The target was the N6-adenine-specific methylase from Candidatus Kinetoplastibacterium.

Target sequence: MIKNSIRIISGQYRNTKVTFPTMQGLRPTPNKVKGTLFNWISNYWNNNFTDKNVLDLFAGSGSLGFEAASRGTNFVQMVDNNKEAIIFIKKTIEKIKNKNIYIYYGDAIDFICKKNTKQFDLILLDPPFNQNILNQLWTLIPKTLKKSGIIYSESELDMMTPENFTLLKSNKSGMVYSKLMLYDHKI

Starting minibinder sequence: QELSESELEEIEEFLEEIDEEIQELFDEFVEKYDPEKDKGEYKKKKNELVEEVDEVDKLRRRALRRLRQ

Predicted complex (target, then binder):
């Protein structure tokens, strides 16, 4: 068995190994990129993760969601439609004994449209390689964002910021564009 | 084709039961089996889990389709 893991960078679970299956398209965000992302988030939240609700909509290894939980978020909802990913995520949850991470096995769009009853301060969009899925989600996500909610996305293309979103931060690492955006709730 | 309020409630209750069953299937597997203790048993039980989740998920997808109408 090939050993696949990435460590949590900071917080109450710092240095915990998050293991994940060997699968096509399942590659956790590198720790350098994860570190940059969470510096952006920390600055936006004034170093206060408490009371923040997080959605990790294409959890994969769960690395981003686990990082948020480690830094003290109120709860993390993880969604993934791959059974092996769910098994590995649940193993990590048992290891860290966290009670504020929730798992949905299923389709991301079904979750947003039919199952979700929560609002989020941060939504993590790290889908497998498929730009059409990300584009579809832009019209659905505003329903699930709190006021001042932010979105992190990864994409292989430098896509235009969607309508009613404001780009806060961006970075390119290798072939992947990372963007943090704010949704503008209009009245 | 419009669903009645009673029909919507029945489908939503069914989906909750299905989601709970799926969670229990994963939780029981993760709790009981460890590849470091018995690789053969783990592989066999993982294959059984995959089949069971697939069967339950077929029912879930049919119910979700009815809600989208």
């Amino acid at each position: 068995m090939i050993k696949n893991s990435i460590r949590i960078i900071s917080g109450q679970y710092r240095n915990t190994k998050v293991t994940f299956p060997t699968m096509q398209g399942l590659r956790p965000t590198p720790n350098k990129v994860k570190g940059t992302l969470f510096n952006w988030i920390s600055n936006y939240w004034n170093n206060n993760f408490t009371d923040k609700n997080v959605l990790d909509l294409f959890a994969g290894s769960g690395s981003l969601g686990f990082e948020a939980a480690s830094r003290g978020t109120n709860f993390v909802q993880m969604v993934d439609n791959n059974k092996e990913a769910i098994i590995f995520i649940k193993k990590t949850i048992e290891k860290i004994k966290n009670k504020n991470i929730y798992i949905y096995y299923g389709d991301a769009i079904d979750f947003i449209c039919k199952k979700n009853t929560k609002q989020f301060d941060l939504i993590l969009l790290d889908p497998p390689f498929n730009q059409n899925i990300l584009n579809q989600l832009w019209t659905l996500i505003p329903k699930t964002l709190k006021k001042s909610g932010i979105i992190y996305s990864e994409s292989e293309l430098d896509m235009m910021t969607p309508e009613n979103f404001t780009l806060l931060k961006s970075n390119k690492s290798g072939m992947v564009y990372s963007k943090l955006m704010l949704y503008d709730h209009k009245i | 084709q419009e669903l009645s309020e009673s029909e919507l409630e029945e489908i939503e209750e069914f989906l909750e039961e299905i989601d709970e069953e799926i969670q229990e299937l994963f939780d029981e597997f993760v709790e009981k089996y460890d590849p470091e203790k018995d690789k053969g048993e783990y592989k066999k039980k993982k294959n059984e889990l995959v089949e069971e989740v697939d069967e339950v998920d077929k029912l879930r997808r049919r119910a979700l389709r009815r809600l989208r109408q």

All structures and changes in binding described here were predicted by computation, not measured.

## Trial 1: Gln23Phe

In the starting design, the first incumbent, binder Gln23 formed hydrogen bonds with target Lys90 and the backbone of target Ile103. Replacing it with phenylalanine sent computed binding sharply down. The variant could not be placed reliably on the target, so its contacts were unknown. A phenyl ring can make neither hydrogen bond, and its bulk may also have fitted poorly.

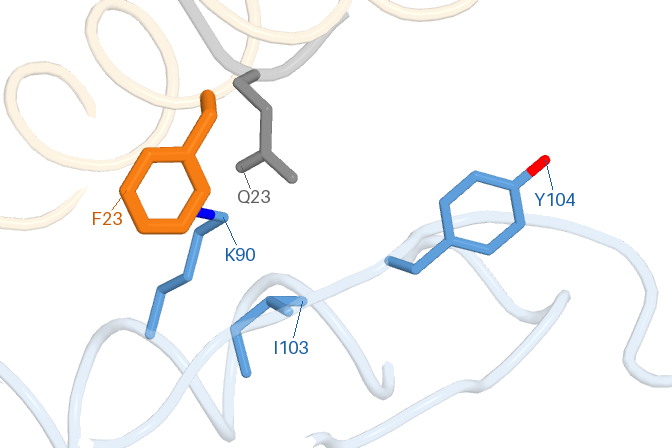
Gln23Phe laid onto the incumbent's pose near target Lys90, Ile103 and Tyr104, with the old side chain gray, the new one orange and target residues blue. These views use one predicted model apiece and draw its polar contacts as dashes; the description keeps to bonds found in a majority of the models.

## Trial 2: Arg68Glu

Arg68Glu reversed the charge of a binder residue that formed a salt bridge with target Asp110. Computed binding stayed about level, and the incumbent was retained. The glutamate lay near the similarly charged Asp110 at no evident cost, suggesting that the original bridge contributed little.

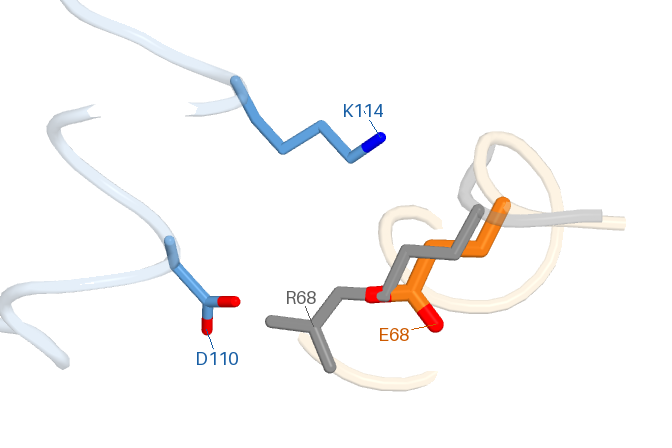
Arg68Glu with target Asp110 and Lys114.

## Trial 3: Arg60Met

Binder Arg60, which donated a hydrogen bond to the backbone of target Tyr105, was changed to methionine. The replacement was predicted to destabilize the complex. Met60 found no lasting partner, and hydrogen bonds also disappeared between binder Gln23 and target Lys90 and Ile103, and between binder Tyr42 and target Lys91. New contacts from binder Asp19 to target Tyr104 and Lys115 did not compensate. The arginine may therefore have helped align the whole binder.

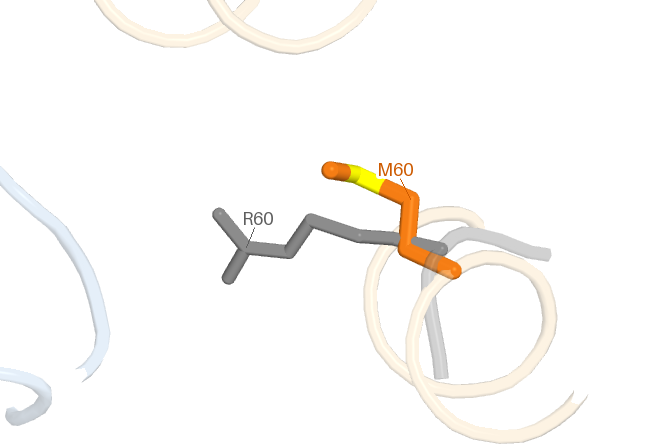
Arg60Met with the old binder laid onto the new pose and no target residue near enough to draw.

## Trial 4: Leu67Phe and Arg68Glu

This trial combined Leu67Phe, at a leucine resting against target Lys114, with Arg68Glu, at the arginine paired with target Asp110. Predicted stability was essentially unchanged, and neither replacement was kept. Phe67 still touched Lys114, while Glu68 formed a salt bridge with that lysine but remained close to Asp110. Attraction and repulsion may have roughly cancelled.

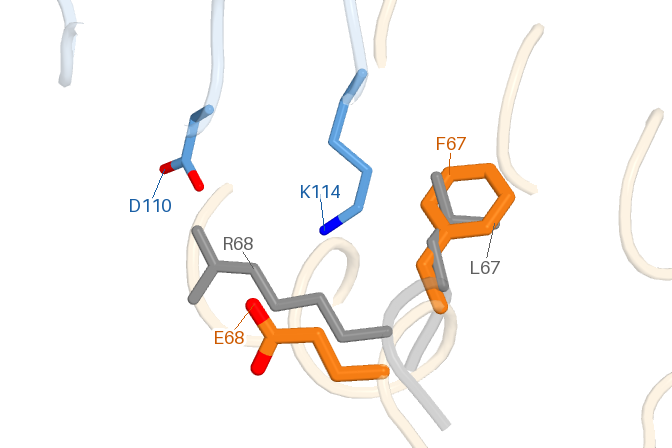
Leu67Phe and Arg68Glu with target Asp110 and Lys114.

## Trial 5: Glu36Asp

Glu36Asp shortened a side chain in the binder's loop that had no persistent contact with the target. Computed binding held steady, so the incumbent remained. The aspartate was equally unengaged and carried the same charge, which probably left the interface undisturbed.

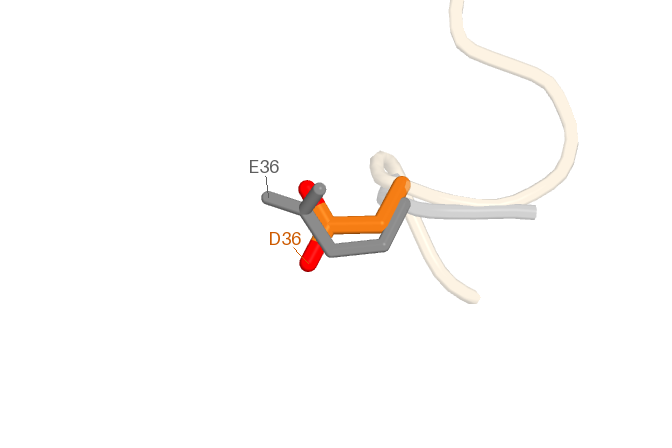
Glu36Asp, with no target residue close enough to show.

## Trial 6: Asp19Trp and Phe26Tyr

The binder's first helix received both Asp19Trp and Phe26Tyr. Asp19 had formed a salt bridge with target Lys115, and Phe26 had nestled among target Lys83, Ile86, Ile87, Lys90 and Tyr105. Together the replacements were predicted to destabilize the complex severely, and no dependable bound arrangement emerged. Tryptophan removed a complementary charge, while tyrosine may have forced a hydroxyl into largely nonpolar surroundings. Either or both could have been responsible.

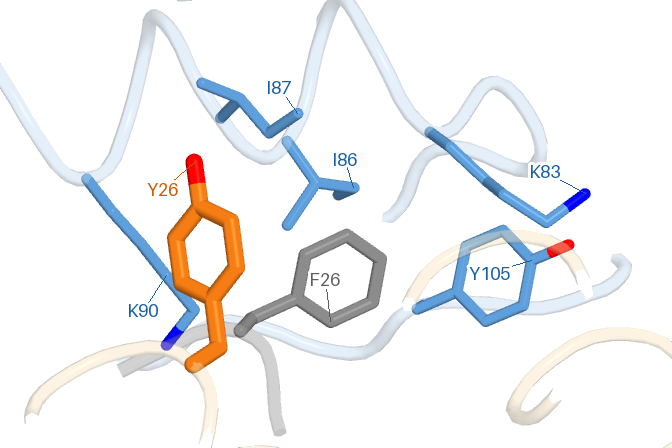
Phe26Tyr laid onto the incumbent's pose among target Lys83, Ile86, Ile87, Lys90 and Tyr105.

## Trial 7: Asp27Leu

Leucine took the place of binder Asp27, a salt-bridge partner of target Lys90. Computed binding fell steeply, and the variant's position on the target was uncertain. Leucine resembles aspartate in shape but has no charge, so the likely cost was leaving Lys90 without its acidic partner.

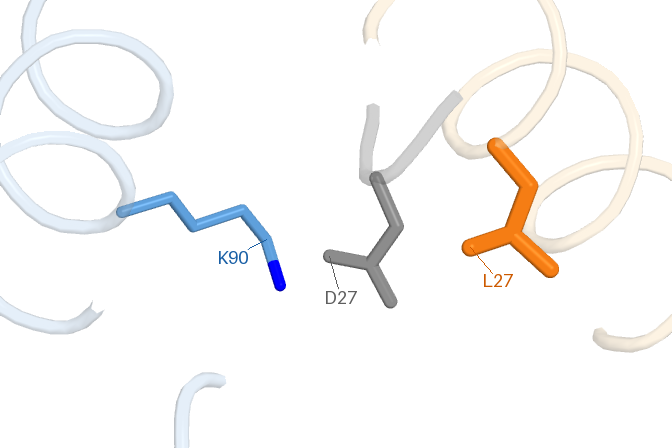
Asp27Leu superimposed on the incumbent's pose beside target Lys90.

## Trial 8: Val50Tyr

Val50Tyr enlarged a residue in the binder's second helix that touched target Lys83. Computed binding went up, and the variant became the incumbent. Tyr50 preserved the contact with Lys83 and also reached target Ile87. The ring probably helped by covering nonpolar surface beyond the reach of the short valine.

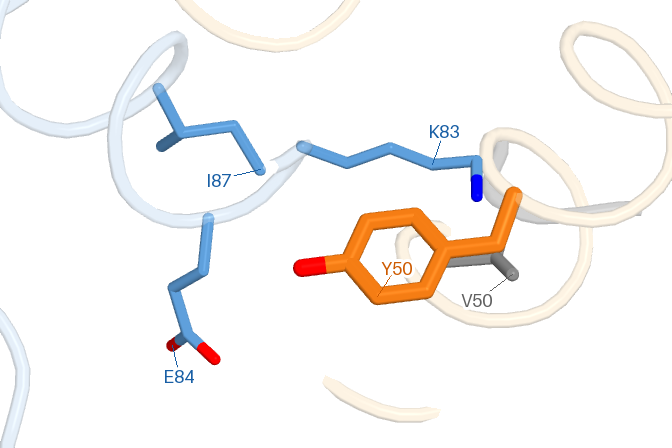
Val50Tyr with target Lys83, Glu84 and Ile87.

## Trial 9: Phe29Leu

With Tyr50 in place, binder Phe29, which lay against target Ile87, was replaced by leucine. Computed binding went down. Leu29 still met Ile87, but binder Leu49 no longer did, and a new hydrogen bond from binder Tyr50 to target Glu84 did not make up the difference. The smaller side chain may have loosened the hydrophobic cluster around Ile87.

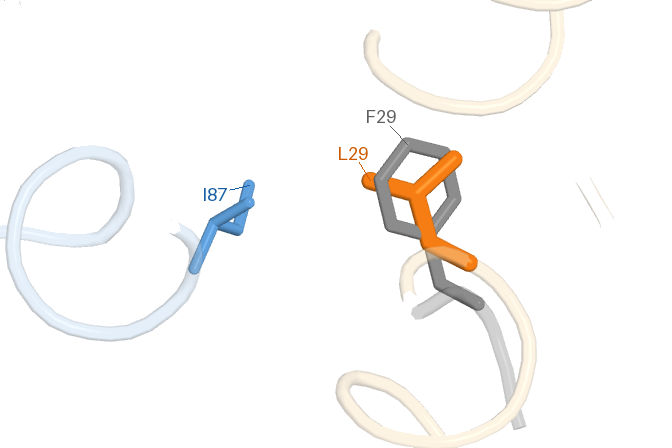
Phe29Leu beside target Ile87.

## Trial 10: Gln23Asp and Leu64Phe

Gln23Asp altered the binder's hydrogen-bonding partner for target Lys90 and Ile103, while Leu64Phe enlarged a residue touching target Asp110 and Lys114. The pair left computed binding about where it was and was not carried forward. Asp23 formed a salt bridge with Lys90 but lacked the bond to the Ile103 backbone, and Phe64 kept the leucine's neighbors. One polar interaction may have substituted for the others at position 23, an option unavailable to the phenylalanine in trial 1.

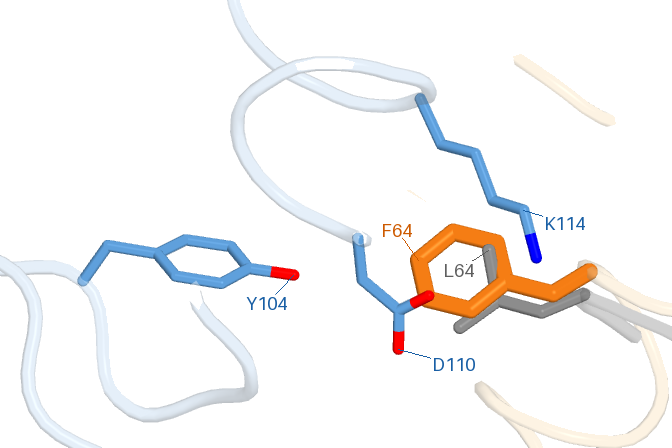
Leu64Phe with target Tyr104, Asp110 and Lys114.

## Trial 11: Phe26Met and Lys46His

Phe26Met and Lys46His were introduced together. Binder Phe26 had occupied the patch formed by target Lys83, Ile86, Ile87, Lys90 and Tyr105, and binder Lys46 had made a salt bridge with target Glu84 while leaning on Ile87. A large destabilization of the complex was predicted.

Neither new residue reached Ile87, and binder Tyr50 lost touch with it too. Met26 kept the ring's other neighbors, while His46 lay against Glu84 with a hydrogen bond in place of the salt bridge. Uncovering Ile87 and losing the charge pair were both plausible causes, but the effects of the two replacements could not be separated.

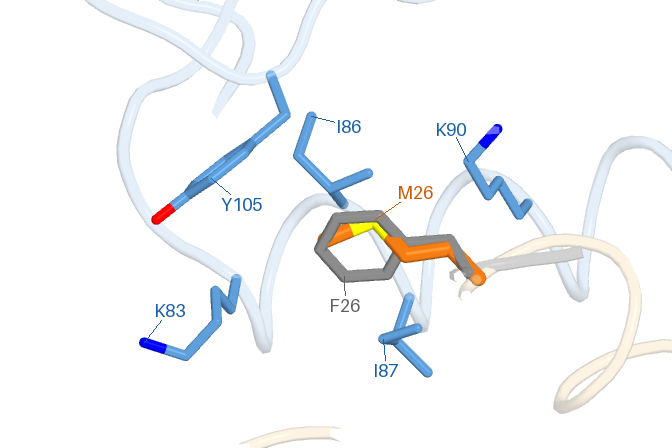
Phe26Met among target Lys83, Ile86, Ile87, Lys90 and Tyr105.

## Trial 12: Glu41Leu

Binder Glu41, in the second helix, had no regular partner on the target and was changed to leucine. The complex was predicted to be about as stable as before, and the incumbent stood. Leu41 did not engage the target either, so its hydrophobic surface presumably added nothing to the interface.

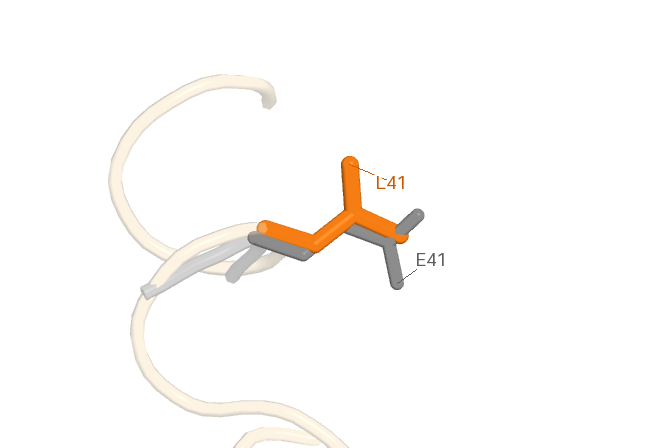
Glu41Leu, with no target residue within drawing range.

## Trial 13: Leu64Phe

Leu64Phe was next made alone, at the binder leucine adjoining target Asp110 and Lys114. Computed binding showed no clear change, and leucine was retained. The ring met the same target residues, suggesting that extra bulk alone offered little on this charged surface.

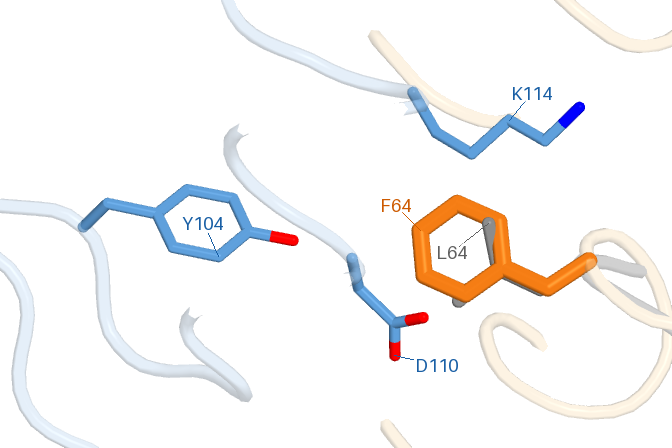
The single replacement Leu64Phe near target Tyr104, Asp110 and Lys114.

## Trial 14: Leu64Phe and Arg68Asp

Here Leu64Phe was paired with Arg68Asp. In the incumbent, Leu64 touched target Asp110 and Lys114, and Arg68 bridged to Asp110. The combination was predicted to stabilize the complex and became the new incumbent.

Phe64 kept the leucine's contacts, while Asp68 formed a salt bridge with Lys114. Unlike the longer glutamate tried earlier, it showed no close approach to Asp110, so it may have gained the attraction with less repulsion. Comparison with trial 13 showed that Asp68 made the difference when Phe64 was present. Whether it would have helped without the ring was untested.

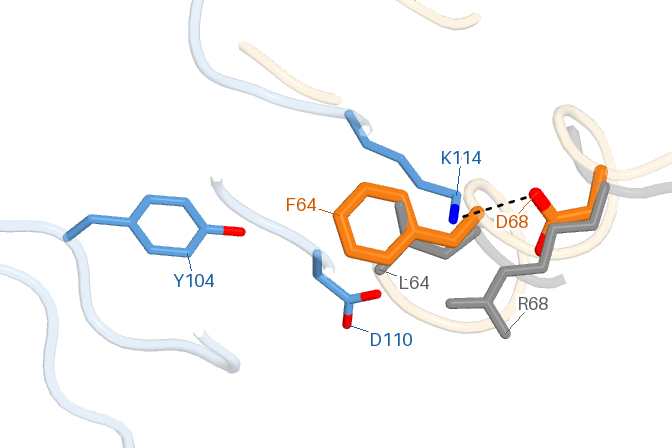
Leu64Phe and Arg68Asp with target Tyr104, Asp110 and Lys114.

## Trial 15: Asp19Ser and Asp68Arg

Asp19Ser and Asp68Arg replaced the binder aspartates paired with target Lys115 and Lys114, respectively. Computed binding dropped, and the incumbent was kept. Ser19 only grazed target Tyr104 and Lys115, Arg68 returned to target Asp110, and binder Glu16 took up a salt bridge with Lys115. Reversing the previous replacement at position 68 probably accounted for some of the decline, although the loss of Asp19 may also have mattered.

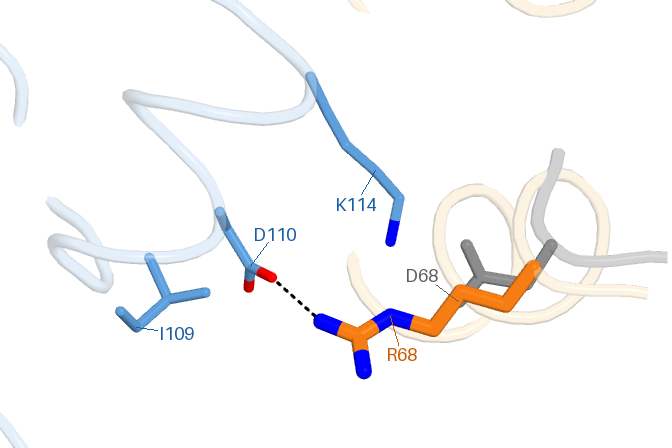
Asp68Arg with target Ile109, Asp110 and Lys114.

## The final design and the target's preferences

The best design carried Val50Tyr, Leu64Phe and Arg68Asp. Its computed binding was higher than that of the starting design, and its interface was predicted with confidence.

Final sequence: QELSESELEEIEEFLEEIDEEIQELFDEFVEKYDPEKDKGEYKKKKNELYEEVDEVDKLRRRAFRRLDQ

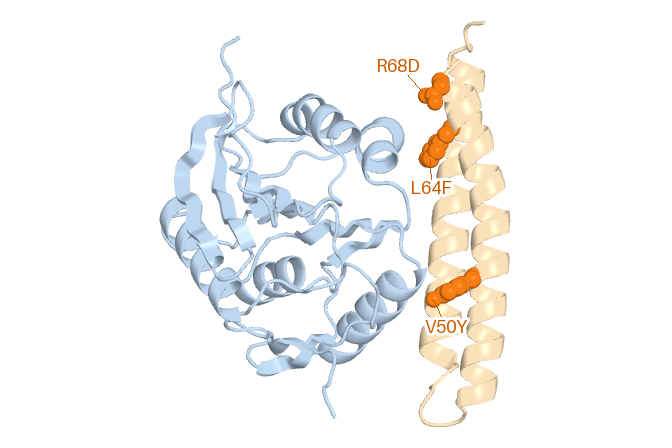
The final complex, with the target pale blue, the binder pale orange and the side chains that differ from the start shown as orange spheres.

The predictions favored a well-filled hydrophobic core over target Ile87 and its neighbors, with phenylalanine at binder positions 26 and 29 and tyrosine at 50. Binder Ile22, Val30, Leu49 and Val53 completed this surface but were never varied. Around the core, the predictions favored a polar partner for target Lys90 at binder position 23, aspartate at 27, and arginine at 60 to reach the target backbone. Near target Lys114, they preferred a short acidic side chain at binder position 68, accompanied by Phe64. Binder Asp19 and Lys46 supplied further complementary charges, although they, like Phe26, were tested only in paired replacements.

By these predictions, the changes to avoid were those that thinned the cover over target Ile87 or put nonpolar side chains at binder positions 23, 27 or 60. Replacements at binder positions 36 and 41, which did not engage the target, brought no computed benefit.